# Side-chain chemistry at a minibinder interface with CueR

The target, the HTH-type transcriptional regulator CueR from Gammaproteobacteria: MAKQTYSISDLANELDITTRAIRFYEEQGMLTPTRRGQERIYSGKDRVALKLILRGKRIGFSLAECKTLIELYDPKAGNQKQLNIMLQMIAERRQQLEQQLLDIQQMQLELDTAEERCRTALENTLAKQAAS

The starting minibinder, 94 residues long: PITKEQLFELAGEYFDQLDAVVAEYRRKLREAAHHGLPGNIEDALEAIRQMRSIHRRFMAKLRAGGAGEALLAFFDFLFKGFVKNVIEEWRASQ

A model of the two together, with the target as the first chain:
């Protein structure tokens, strides 16, 4: 049977993050643990929310974007508001990807330059050894 | 249409199923490394196939439950992250 409550250590270990990160997400209003004494007790809902946040961040969505999309889910309302928010998120992600592409292209040029310098130095070294 | 609580329950099951596939793939990578072998590409491809099956079933449940296109697109993007992780781990094992 699936576990219904989790300690902060349970979540940190499962998701390979620090307990400090989990407390940060709580402070941002993204998790709602209850208290038993001084111990924070997280629900299955908190665990799923945390997984959503971490997975969204890995592909470039901000914490706020992931939270907003999930919190705006309303089965009784139309999807226009969610669609507009998702279109905004896609546009921002596309802009980030375009900048990352430019950065990668510059890094490739720098690597090509370094490789050429190393090949030339090796040729000079081998020529010097042959002449001596 | 599915409630927010039902959405979280479906998403939790989905993540657990994907995590289980990735964990099994990582186990196979560790076993190969123990024998001094690189990761087998066929194991990575099988993991991706299993994850695609899990993803398609999850997306069908969301669609049947009335999830809008924004939410569906969000989970499609998340899924690509799982596939990318498997590929990166296979490459690192070479």

The site on CueR was mostly helical, with nonpolar residues such as V48, L52, F61, I70 and M86 alongside a basic group of R47, K51, R55 and R58. The binder met it with helices 1 and 3, while its N-terminus lay against the target loop carrying Y73 and P75.

Nothing was tested at the bench: all structures and changes in binding came from computation. Each mutant was made from, and compared with, the best design up to that point, called the parent sequence. Mutations always refer to the binder.

## Around the target's nonpolar surface

L71K, in helix 3, was computed to be unfavorable and was dropped. The leucine had rested against target Y73, whereas the lysine mutant could not be placed on the target with confidence. A charge may be poorly suited to this nonpolar neighborhood, but there were no reliable new contacts to confirm it.

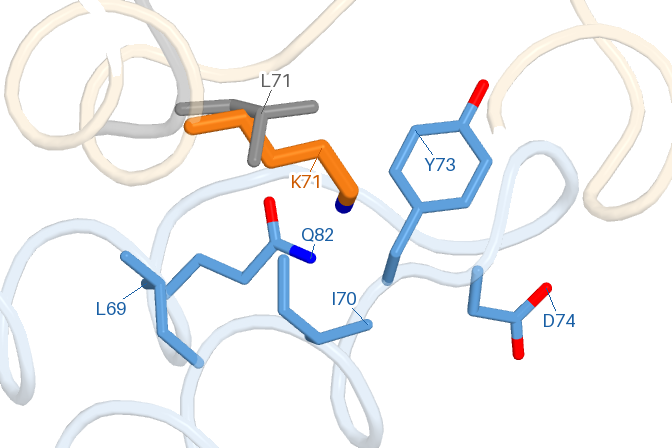
Close-up of L71K, with the old side chain in gray, the new one in orange, and target L69, I70, Y73, D74 and Q82 in blue. The close-ups each come from a single predicted structure, whose polar contacts are dashed; a bond that most other predictions lack is treated as absent in the text.

With A11M, in helix 1, predicted affinity rose sharply. Alanine had only grazed target V48, while methionine packed against both V48 and I70. The longer, flexible side chain probably filled nonpolar space that a methyl group left empty. Nearby, binder L71 gained target L69, and binder F74 exchanged target I70 for M86. This mutant became the parent sequence.

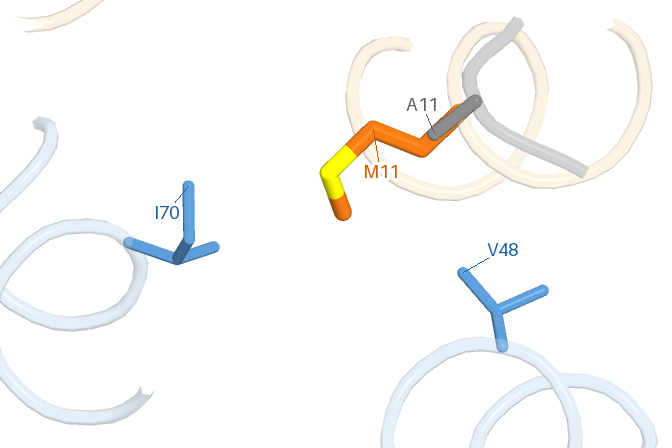
A11M beside target V48 and I70.

Predicted affinity fell steeply with L7W, so leucine stayed. Both side chains lay against target Y73, but in the mutant binder M11, L71 and F74 lost their contacts with target I70, L69 and C66, respectively. The bulky indole may have disturbed its neighbors, at a cost that new contacts farther along helix 3 did not repay.

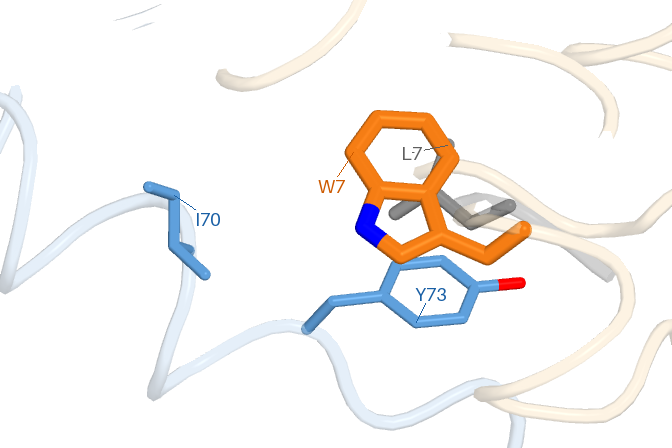
L7W with target I70 and Y73.

F75Y, in helix 3, was computed to be strongly unfavorable and was discarded. Phenylalanine had just brushed target I70, and tyrosine made no consistent target contact. The binder shifted, separating its M11 from target I70 and its A70 from target L83 and M86. One reading is that the added hydroxyl was hard to accommodate in nonpolar surroundings.

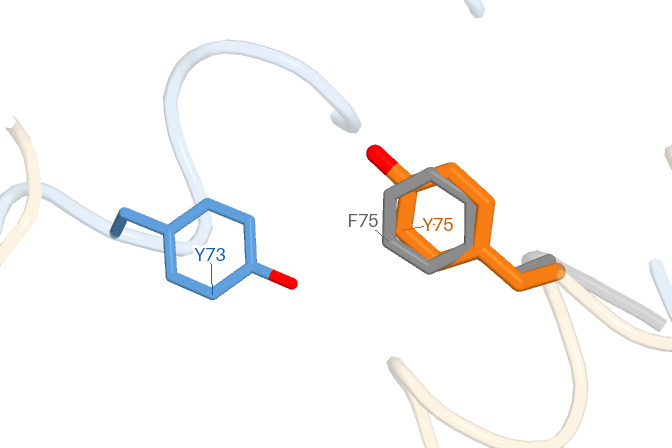
F75Y shown with target Y73.

F15V brought a large fall in predicted affinity and was not kept. From helix 1, the phenylalanine had covered target V48, K51 and L52; valine reached only the last two. The binder also moved, and its F74 lost target L52 and F61. A short, branched side chain apparently could not support the packing as the broad ring had.

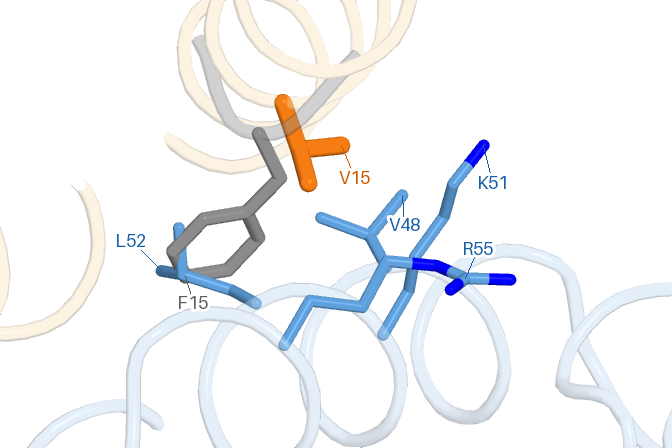
F15V among target V48, K51, L52 and R55.

## Helix 3 and the loop before it

The loop mutation G68L lowered predicted affinity, and glycine was retained. It had made only marginal contact with target N79, and leucine did no more with target L83. The binder settled differently, losing packing between its I2 and target Y73 and between its M11 and target I70. Glycine permits backbone angles that leucine disfavors, which may have mattered in this loop.

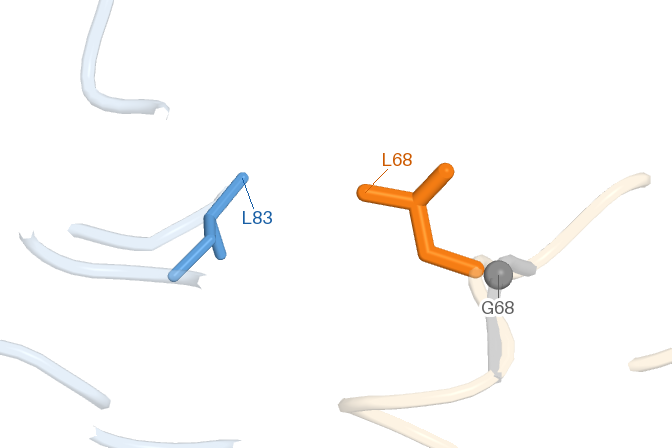
G68L near target L83.

F77W left predicted affinity about the same. Tryptophan preserved the phenylalanine's contacts with target F61 and M86 and added I59 and I90, while binder A70 lost target M86. Touching more of the target thus brought no clear computed benefit, and the parent sequence kept F77.

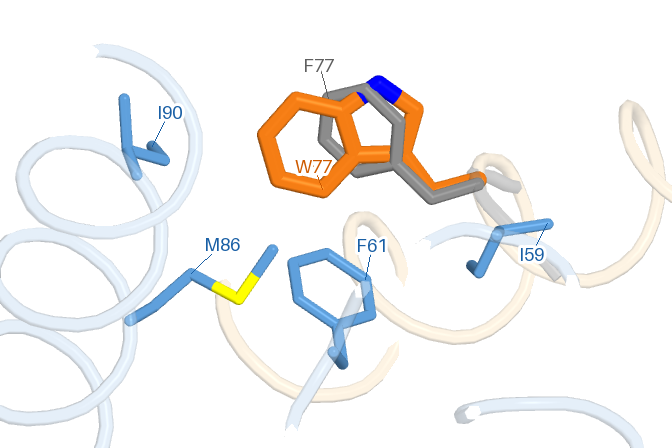
F77W with target I59, F61, M86 and I90.

## The basic patch around target R55

F82D, in helix 3, was computed to be favorable. Phenylalanine had leaned on target R55; aspartate maintained that contact and formed salt bridges with both R55 and R58. A carboxylate plausibly suited these arginines better than a neutral ring. Binder F15 and N85 also gained packing on target R55 and R58, respectively, although binder M11 lost target I70. F82D joined A11M in the parent sequence.

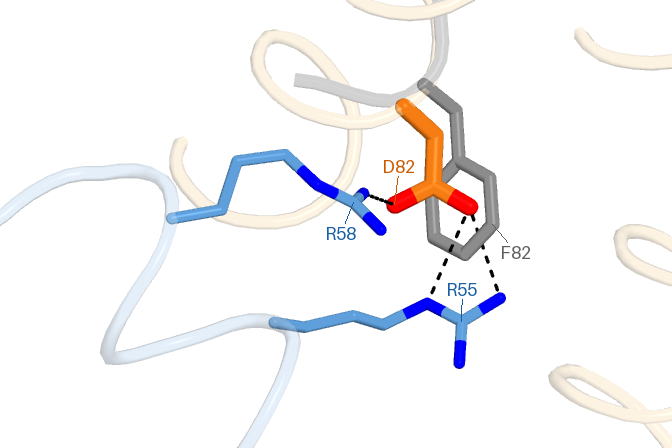
F82D beside target R55 and R58.

For L18Y, in helix 1, the computed effect was neutral, and the mutation was set aside. Leucine and tyrosine each only skimmed target R55, suggesting that this position was too peripheral for the exchange to matter.

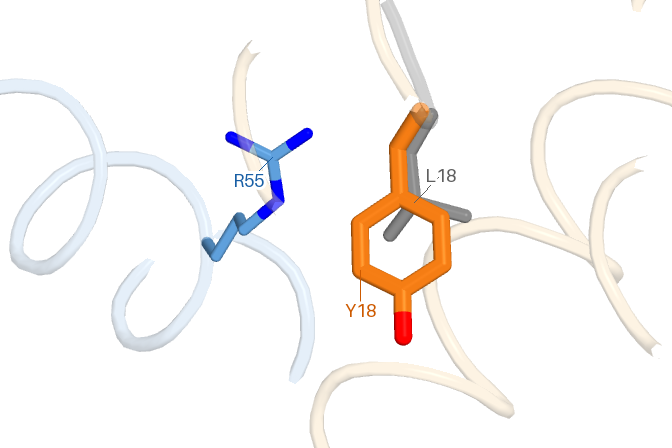
L18Y near target R55.

Predicted affinity held steady with D19N. The aspartate's salt bridges to target K51 and R55 gave way to a hydrogen bond from asparagine to R55, and binder K4 gained packing on target E71. Salt bridges compete with solvation by water, so a neutral polar partner may have served about as well here. The parent sequence retained D19.

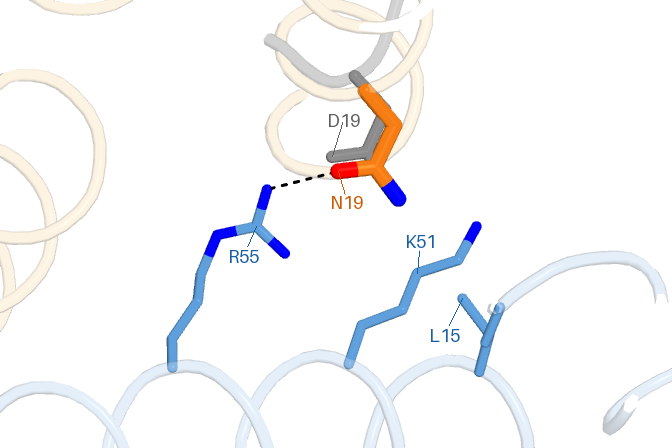
D19N with target L15, K51 and R55.

L78D also made little difference to predicted affinity and was not adopted. This helix 3 leucine had packed against target R55 and I59. Aspartate gave up I59 but formed salt bridges to R55 and R58, along with a backbone hydrogen bond to R58. Meanwhile, binder F74 lost target M86 and binder F77 lost target F61. Lost packing may have offset the new attraction, especially as binder D82 already paired with both arginines.

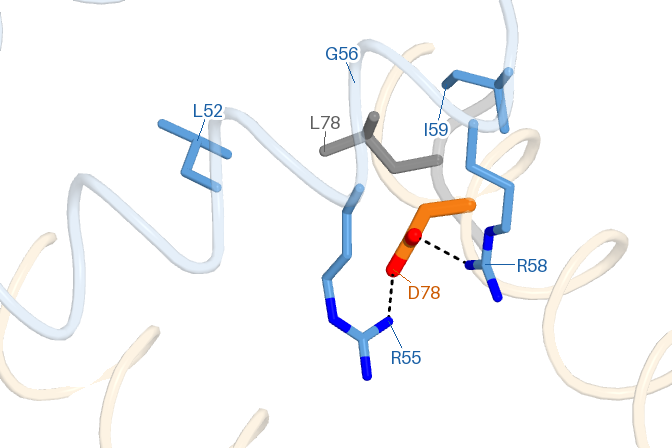
L78D among target L52, R55, G56, R58 and I59.

## The surface around target I70 and Y73

Predicted affinity rose with F8W, in helix 1. Tryptophan touched the same target residues as phenylalanine: K45, V48, A49 and I70. Around it, binder M11 and F75 gained packing on target I70, and binder K4 on target E71. The larger ring seems to have made the existing patch fit more closely. F8W was carried forward with A11M and F82D.

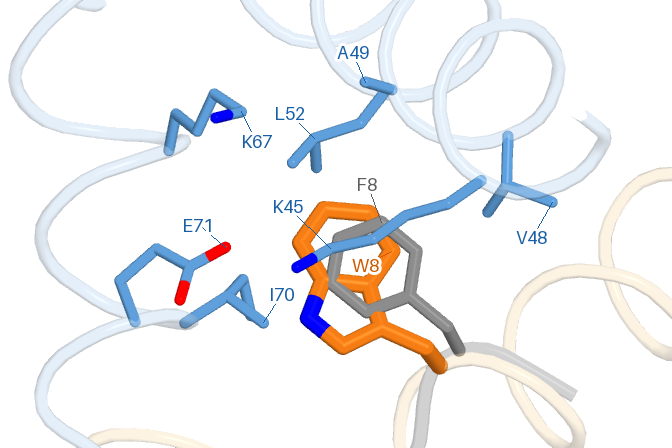
F8W with target residues including K45, V48, A49 and I70.

L71I was computed to be neutral, leaving the parent sequence as it was. By this point the leucine made only glancing contact with target I70, Y73 and Q82. Isoleucine packed against Y73, while binder A70 lost target M86. The swap preserved nonpolar character, which may be why it was tolerated where lysine was not.

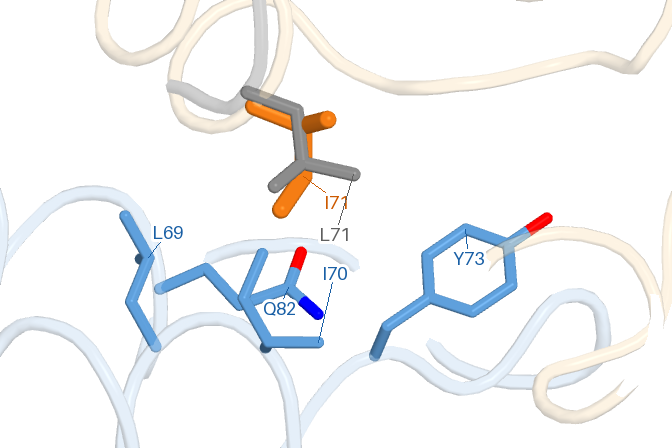
L71I beside target L69, I70, Y73 and Q82.

Near the start of helix 1, K4N scarcely changed predicted affinity and was not retained. Lysine had packed against target E71 and Y73, forming both a salt bridge to E71 and a hydrogen bond to its backbone. Asparagine instead bonded to the backbone of target I70 and Y73. One set of polar contacts apparently stood in for the other.

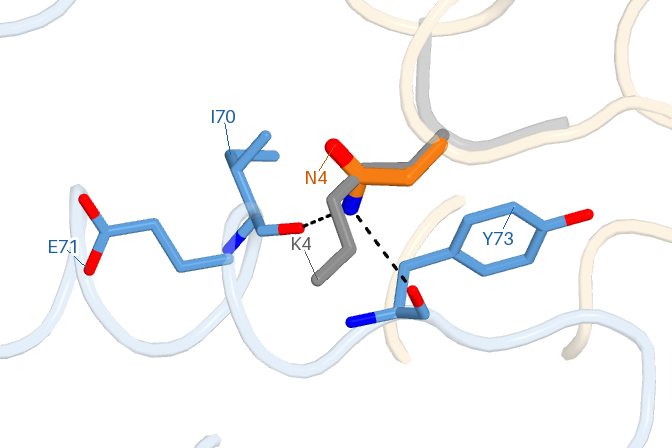
K4N with target I70, E71 and Y73.

F74V, in helix 3, was computed to be unfavorable, and phenylalanine stayed. Its ring had nestled among target L52, F61, C66, L69, I70, M86 and M89, whereas valine reached only M86 and I90. The binder shifted, with its P1 leaving target P75 and its K4 losing the hydrogen bond to target E71. Valine was probably too small to seat the helix in this pocket.

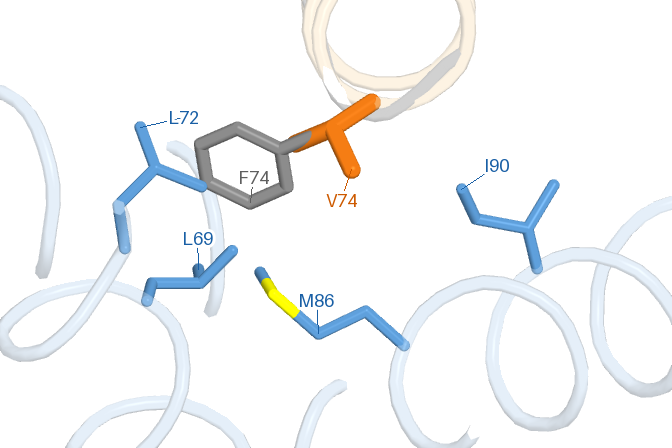
F74V shown with target L69, L72, M86 and I90.

With M11F, predicted affinity remained level, so methionine was kept. In this parent sequence it touched target V48, L52 and I70, of which phenylalanine retained only I70. Binder W8 and F75 both picked up target L52, perhaps compensating for the loss.

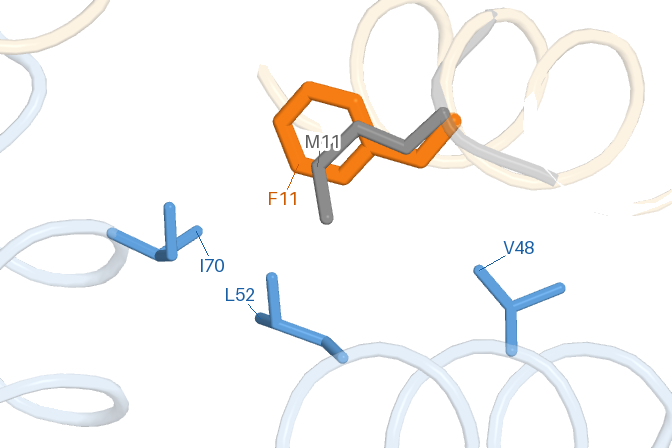
M11F beside target V48, L52 and I70.

L71M had no appreciable effect on predicted affinity and was not taken forward. Like isoleucine, methionine packed against target Y73, where leucine had only brushed I70, Y73 and Q82. The position appeared to accept several nonpolar shapes.

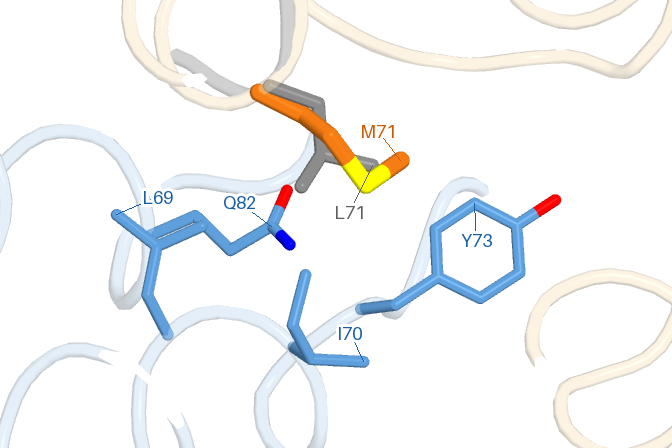
L71M with target L69, I70, Y73 and Q82.

## The interface as a whole

The best design combined F8W, A11M and F82D, and its predicted affinity was far above that of the start. Its interface was modelled with confidence.

Its sequence: PITKEQLWELMGEYFDQLDAVVAEYRRKLREAAHHGLPGNIEDALEAIRQMRSIHRRFMAKLRAGGAGEALLAFFDFLFKGDVKNVIEEWRASQ

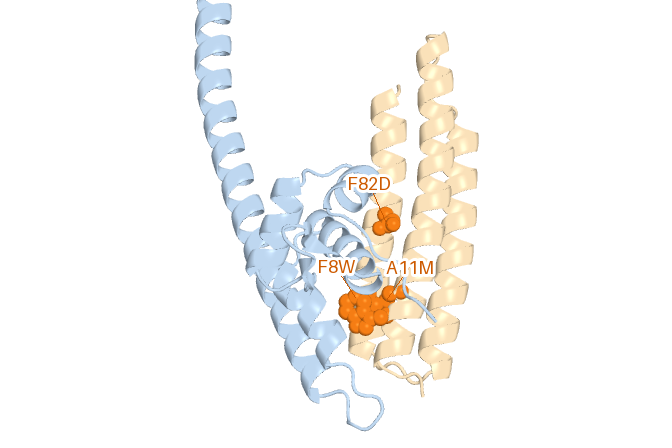
The whole final complex, with the target in pale blue, the binder in pale orange, and the side chains from F8W, A11M and F82D as orange spheres.

For CueR, the predictions favored large nonpolar side chains at binder positions 8, 11, 15 and 74, covering the target surface around V48, L52 and I70. Tryptophan was preferred to phenylalanine at 8, methionine or phenylalanine served at 11, and phenylalanine was preferred to valine at 15 and 74. At the basic patch they favored aspartate at binder position 82, facing target R55 and R58, with no further gain from another at 78. Binder positions 4 and 19 tolerated a neutral polar residue, 71 accepted leucine, isoleucine or methionine, and 77 took either aromatic residue tried.

The predictions argued against small side chains at binder positions 11, 15 and 74, and against tryptophan at 7, lysine at 71, tyrosine at 75 and leucine in place of the loop glycine at 68. Those last two positions hardly touched the target when mutated, yet changing either moved the modelled binder and lowered its predicted affinity.